The target is a rubredoxin-type Fe(Cys)4 protein from Desulfocurvibacter africanus.

Target sequence: MTEKTSENMRQALADTSLEAARNSVLAKLAQKSERPNAARLLKALALADEAQARRILALARGKLGGLDDGLRDLAQRKAQEDALRLKQEQALAEGRATEAALFGQILQAGRSHAELLTDPDKSPPVLFVCQICGYLIHTEAPENCPVCQAVRERFDKVE

Starting minibinder, 71 residues: MLLEELKEIAQEFGDKFSSEDWFLMRLAIKGEISGELVAAAYKDTVKKSPEFAKLLERFLKVYERYKKEKQ

Folding the sequences together gives this model.
Amino acid sequence: MTEKTSENMRQALADTSLEAARNSVLAKLAQKSERPNAARLLKALALADEAQARRILALARGKLGGLDDGLRDLAQRKAQEDALRLKQEQALAEGRATEAALFGQILQAGRSHAELLTDPDKSPPVLFVCQICGYLIHTEAPENCPVCQAVRERFDKVE
Amino acid sequence: MLLEELKEIAQEFGDKFSSEDWFLMRLAIKGEISGELVAAAYKDTVKKSPEFAKLLERFLKVYERYKKEKQ
Repeated sequence: MTEKTSENMRQALADTSLEAARNSVLAKLAQKSERPNAARLLKALALADEAQARRILALARGKLGGLDDGLRDLAQRKAQEDALRLKQEQALAEGRATEAALFGQILQAGRSHAELLTDPDKSPPVLFVCQICGYLIHTEAPENCPVCQAVRERFDKVE
Repeated sequence: MLLEELKEIAQEFGDKFSSEDWFLMRLAIKGEISGELVAAAYKDTVKKSPEFAKLLERFLKVYERYKKEKQ
């Protein structure tokens, strides 16, 4: 495998992942602008970008590693807070309050992920996910997200 | 009791604090970031808004009292 191809795969993964998120945001903007055909197209493009990113990731990582290995790796990454804490502190020092809050919200939502990843086979049968910050809870969608204060209607049910 | 005073400060100034601002303020209350870092995060904002500057200064003064009394 050539060094250029490995680098190109990393770039393609980053590009398709970014485009998926960007097109999801544009779809919401198109909906708010009352352009439903554009919104539908952008939603479809976001799904297409996600499919491409999944395909690139599967090949680049050589993943026939077991699900258990993937779950342990994910749990370790979610429990590790140092990188996000450093990013938050740097943003604060630079006067970037909004970005600092974002890093802190990602960190706090990640704690809720790590808690459930301790024993994923005992995860409750219904989960609620805050569509704003990613906070995860299992009993019921709260009136307000404890991380970002989003209202209950912003929670997505996953069953 | 002091947490209620912080909430009253927020209510008095309406929506001058965004949800992101309140998130950082809650981190400061929990002791996860210092008041100095909060002040640094808003150094440019306070130059542009004297009203925000007064709100933030008032919040940080109450916050420092709250931290000491919680111990």

The site spans a helical surface of the target and a neighbouring loop. Target residues L92, A97, A100 and A101 form a nonpolar patch, which continues past G104 toward the polar Q105, Q108 and R111, while the loop presents V147. The starting binder meets this surface mainly through helices 2 and 3. All structures and binding outcomes here are computational predictions, not measurements.

## Trial 1: K30Q

K30Q leaves predicted binding about the same. This helix 2 lysine only grazes target Q108, and so does the neutral glutamine, suggesting that the charge matters little here. The starting design remains the current lead.

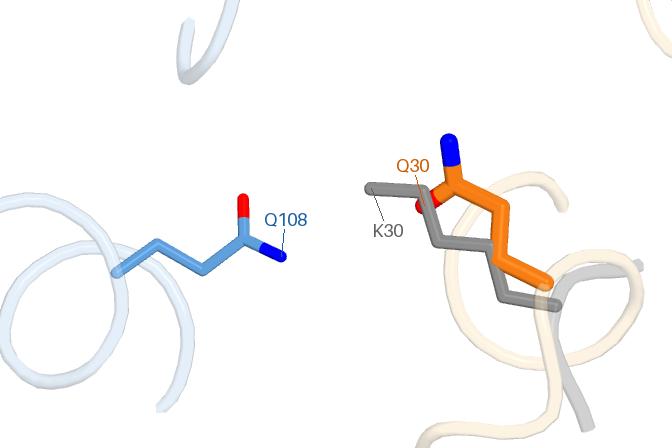
K30Q beside target Q108, with the old side chain in gray, the new one in orange and the target in blue. The close-ups each come from a single predicted structure, whose polar contacts are dashed; some don't hold up in repeat predictions, and the text doesn't count them.

## Trial 2: E32R

E32R comes out behind in the prediction and is dropped. The glutamate, in the loop after binder helix 2, forms a salt bridge with target R111. With arginine, the binder cannot be placed reliably, plausibly because attraction gives way to repulsion between positive charges.

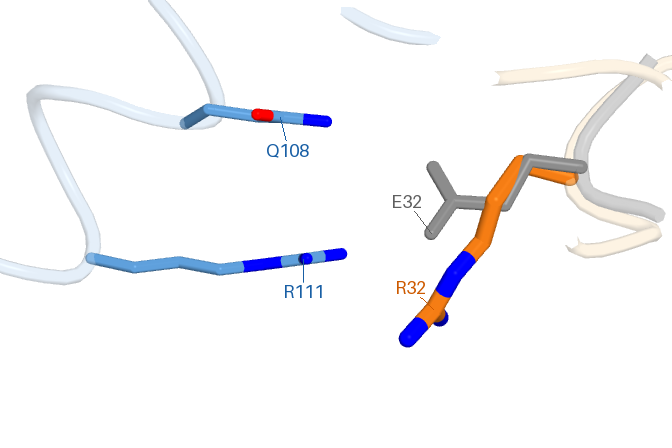
E32R with target Q108 and R111.

## Trial 3: F23W

F23W is predicted to impair binding. From helix 2, the phenylalanine lies against target A101, G104, Q105, Q108 and V147, linking the helical surface to the loop. The tryptophan variant has no dependable pose, perhaps because its double ring is too large for that space. F23 stays.

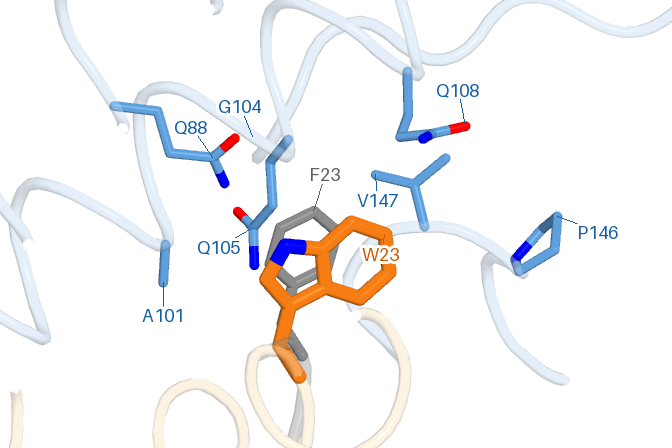
F23W among target residues including A101, G104, Q105, Q108 and V147.

## Trial 4: E32K

The prediction puts E32K behind the current lead. Lysine, like arginine, cannot replace the salt bridge to target R111, and the complex again becomes uncertain. The shared positive charge is the likely cause, and E32 is retained.

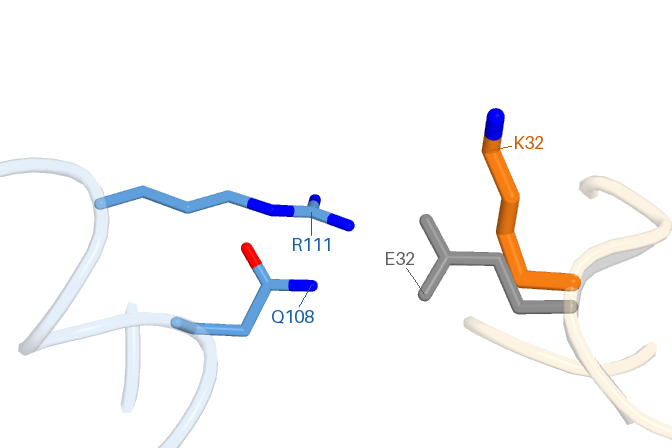
E32K with target Q108 and R111.

## Trial 5: L24W

L24W is predicted to impair binding and is set aside. This helix 2 leucine rests on target L92, A97, A100 and A101. Tryptophan is also hydrophobic, but yields no convincing binding mode, which suggests that the patch selects for shape as well.

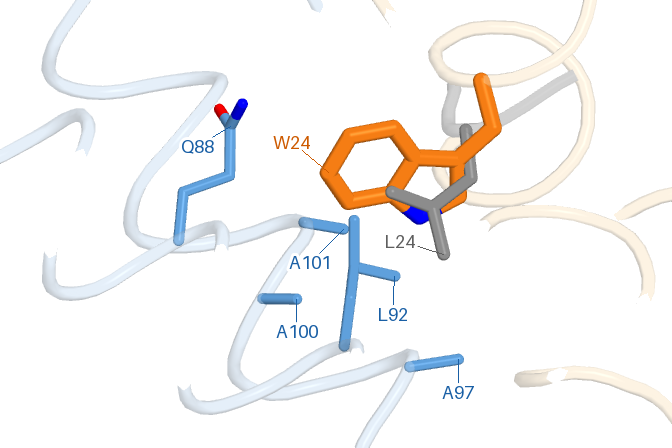
L24W with target Q88, L92, A97, A100 and A101.

## Trial 6: D21H

D21H comes out ahead in the prediction and joins the current lead. Neither residue at this helix 2 position holds a consistent target contact. Elsewhere, binder Q11 gains a hydrogen bond to target Q149, and binder W22 settles against target V147 and C148, while binder R26 loses its hydrogen bond to the V147 backbone. The effect appears indirect, possibly a shift in how the binder meets the target loop.

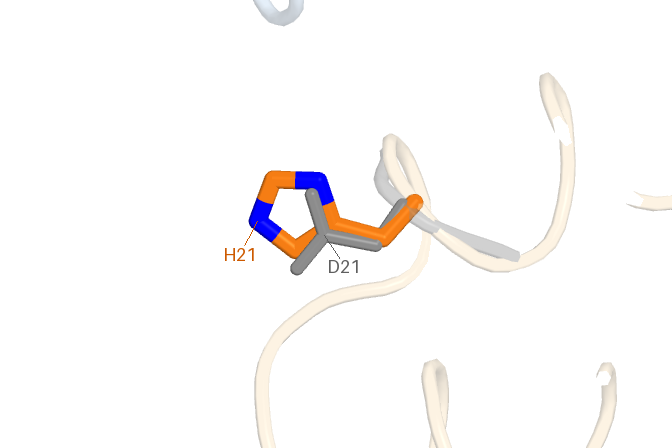
D21H, with no target residue near enough to draw.

## Trial 7: L24S

L24S falls far behind in the prediction and is discarded. Serine is short and polar, so it probably cannot cover target L92 and the nearby alanines as leucine does. The variant has no reliable placement on the target.

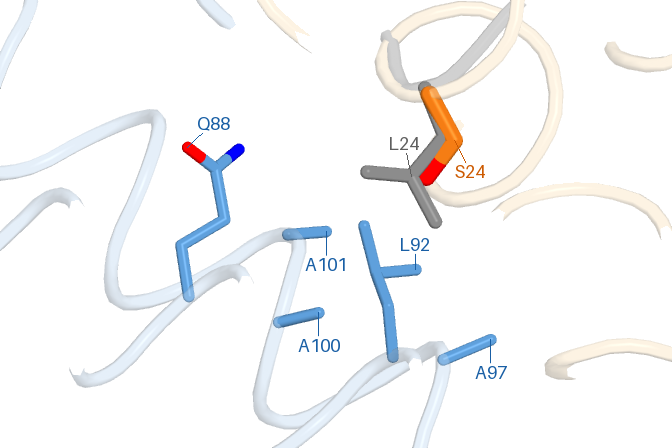
L24S with target Q88, L92, A97, A100 and A101.

## Trial 8: L27K

L27K is predicted to impair binding, so L27 stays. This helix 2 leucine brushes target Q88 and Q108, whereas lysine brushes only Q88. Binder F23 and E32 also lose contact with target Q108, and E32 loses its salt bridge to target R111. The added positive charge may disturb that polar network.

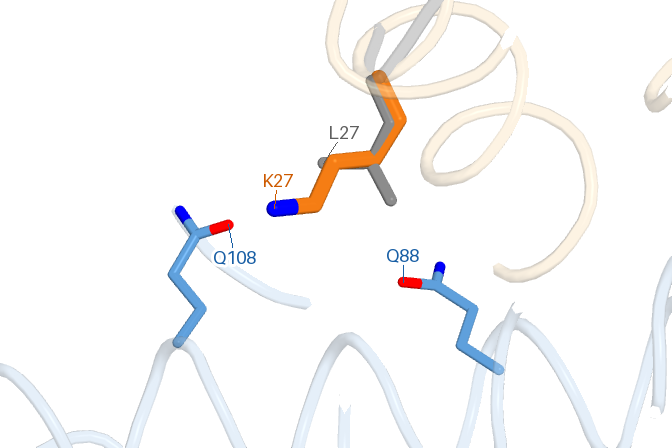
L27K with target Q88 and Q108.

## Trial 9: L24Y

With L24Y, the design comes out far behind in the prediction. Leucine's fit on the target's nonpolar patch gives way to an uncertain complex. Tyrosine's rigid ring may crowd the patch, which also offers little to a hydroxyl group. L24 is kept.

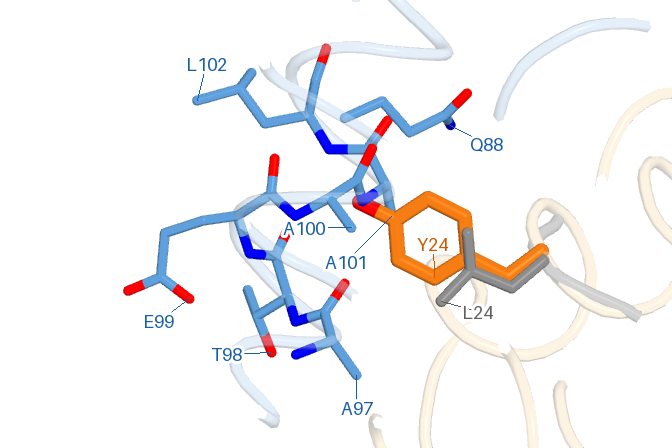
L24Y laid onto the earlier design's pose, near target Q88 and A97 through L102.

## Trial 10: I33Y

I33Y is predicted to impair binding severely and is dropped. The isoleucine reaches from the binder loop to target L92, pairing aliphatic side chains. No trustworthy pose emerges with tyrosine, whose longer, aromatic side chain may not fit there.

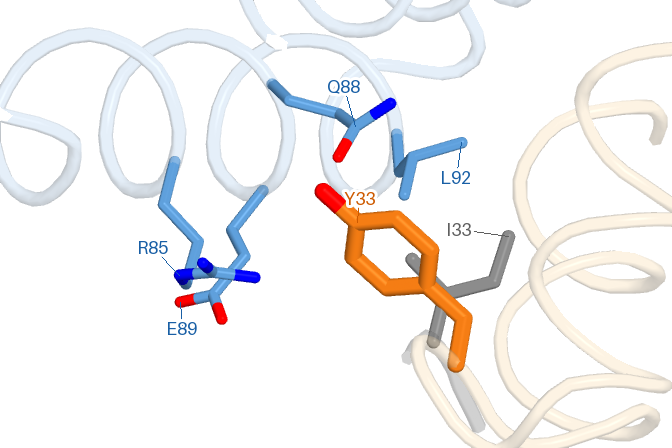
I33Y laid onto the earlier design's pose, near target R85, Q88, E89 and L92.

## Trial 11: L27F

L27F is predicted to improve binding and is carried forward with D21H. Where leucine makes only glancing contact, phenylalanine lies against target Q88 and G104, apparently filling spare room. Binder K30 gains a hydrogen bond to target Q108, and binder E32 gains a salt bridge to target R85. Binder F23 and E32 lose their Q108 contacts, as with L27K, so those losses alone probably do not explain that earlier setback.

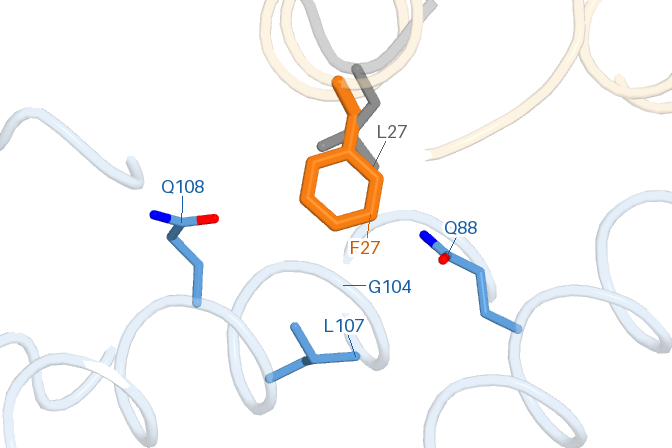
L27F with target Q88, G104, L107 and Q108.

## Trial 12: L37F

The prediction places L37F far behind, and the current lead stands. This helix 3 leucine sits against target L92. With phenylalanine the binder's position is unresolved, perhaps because the ring holds helix 3 away from the target.

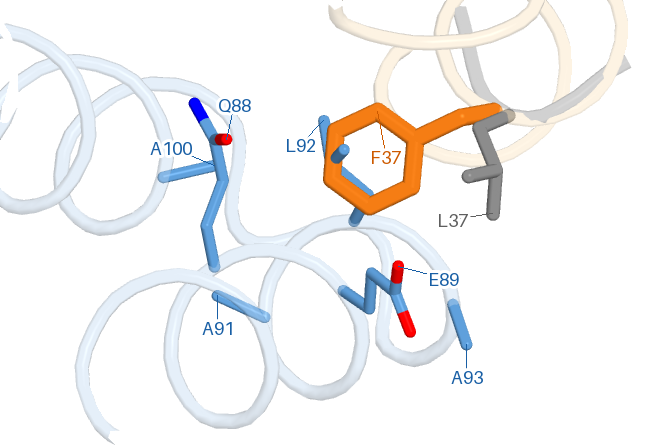
L37F laid onto the earlier design's pose, near target residues including E89, L92 and A93.

## Trial 13: F27Y and K43L

Together, F27Y and K43L are predicted to impair binding greatly, and neither is kept. In the current lead, F27 contacts target Q88 and G104, while K43 in helix 3 just reaches target A93. The variant gives no reliable complex, and the added hydroxyl cannot be separated from the lost charge as a cause.

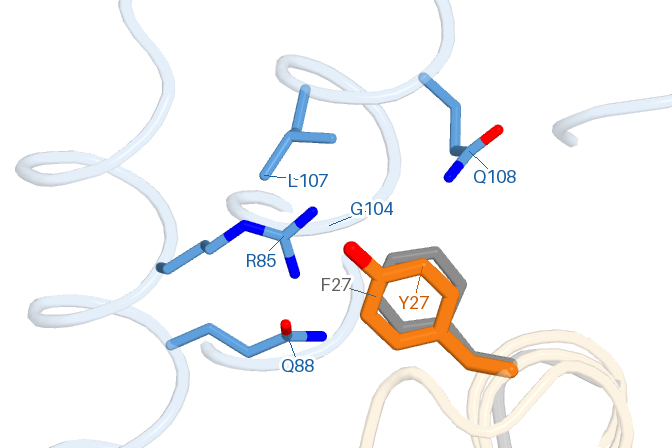
F27Y with target R85, Q88, G104, L107 and Q108.

## Trial 14: L24A

L24A lands far behind in the prediction and is rejected. Alanine is nonpolar but probably too short to fill leucine's place against target L92, A97, A100 and A101, and the pose becomes uncertain. Smaller and larger replacements alike fare worse, pointing to a close steric fit.

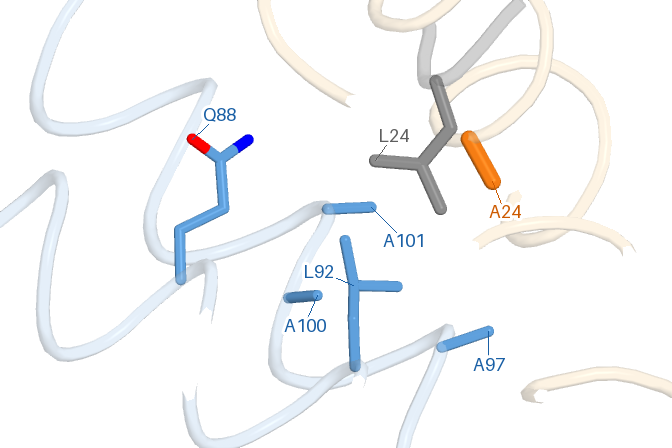
L24A with target Q88, L92, A97, A100 and A101.

## Trial 15: F27Q

F27Q comes out ahead in the prediction, so the current lead now carries H21 and Q27. The ring's packing on target Q88 and G104 is exchanged for a hydrogen bond to Q88. Binder L24, K30 and E32 lose contacts with target A100, Q108 and R85, respectively. A neutral amide partner for Q88 may be worth more than these losses.

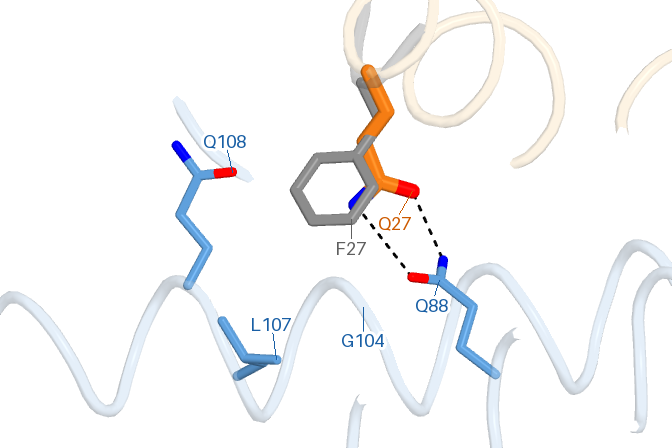
F27Q with target Q88, G104, L107 and Q108.

## Trial 16: E20L

E20L is predicted to impair binding and is not adopted. At this helix 2 position, glutamate and leucine both rest against target A101. The more hydrophobic side chain finds no new partner, and the contacts do not explain the decline.

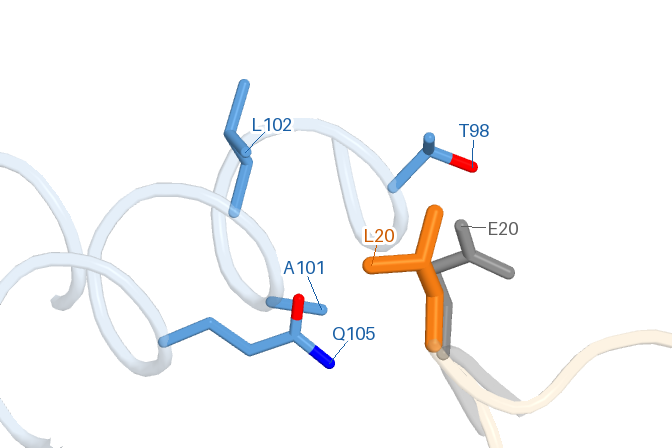
E20L with target T98, A101, L102 and Q105.

## Trial 17: E20A and L37A

As a pair, E20A and L37A are predicted to improve binding, and both enter the current lead. Binder A20 only skims target A101, where glutamate packs more fully, while binder A37 preserves leucine's contact with target L92. Shorter side chains may let the helices sit closer to the target, but neither change is tested alone, so the credit belongs to the pair.

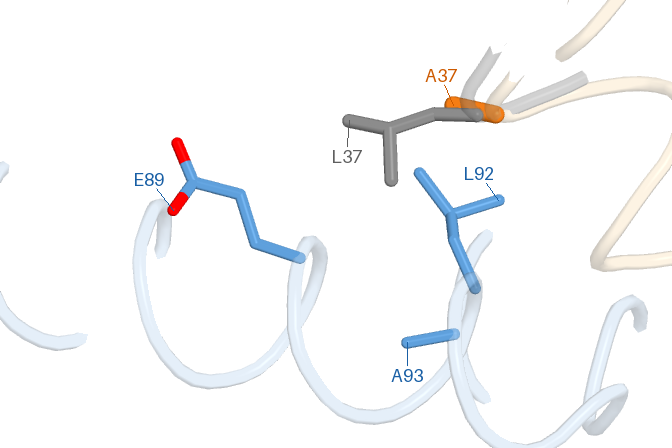
L37A with target E89, L92 and A93.

## Trial 18: K16V

K16V comes out about level in the prediction, and K16 stays. Neither lysine nor valine at this helix 1 position makes lasting contact with the target, consistent with the lack of effect.

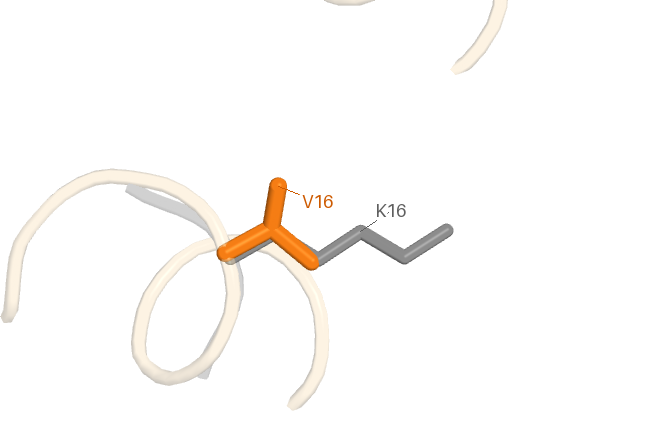
K16V, with no target residue near enough to draw.

## The final design

The best design comes from trial 17. It carries E20A, D21H, L27Q and L37A, and comes out far ahead of the start in the prediction, with a confidently modelled interface.

Final sequence: MLLEELKEIAQEFGDKFSSAHWFLMRQAIKGEISGEAVAAAYKDTVKKSPEFAKLLERFLKVYERYKKEKQ

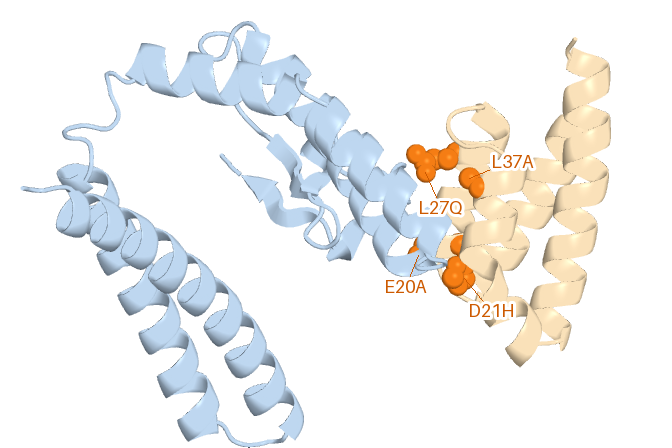
The final complex, with the target in pale blue, the binder in pale orange and side chains that differ from the start as orange spheres.

The predictions favor a closely fitted hydrophobic core on binder helix 2: phenylalanine at 23 over target G104 and its neighbours, leucine at 24 on target L92 and the alanine patch, and W22 against the target loop from V147 to Q149. Binder I33, A37 and A41 gather around target L92, with A41 adding a backbone hydrogen bond, while binder A41 and Y42 cover target A97.

Around this core, neutral polar side chains supply hydrogen bonds: binder Q27 to target Q88, binder Q11 to target Q149, and binder S19 to the backbone of target C148. The predictions also favor histidine at binder position 21, apparently indirectly, and alanines at 20 and 37 taken together. Glutamate is preferred to a positive charge at 32, although its salt bridges are not among the final contacts.

On the binder, the predictions disfavor enlarging F23, enlarging or shrinking L24, tyrosine at 33, phenylalanine at 37, leucine at 20 and lysine at 27. Overall, they favor a snug nonpolar fit with hydrogen bonds at its edges over added bulk around target L92.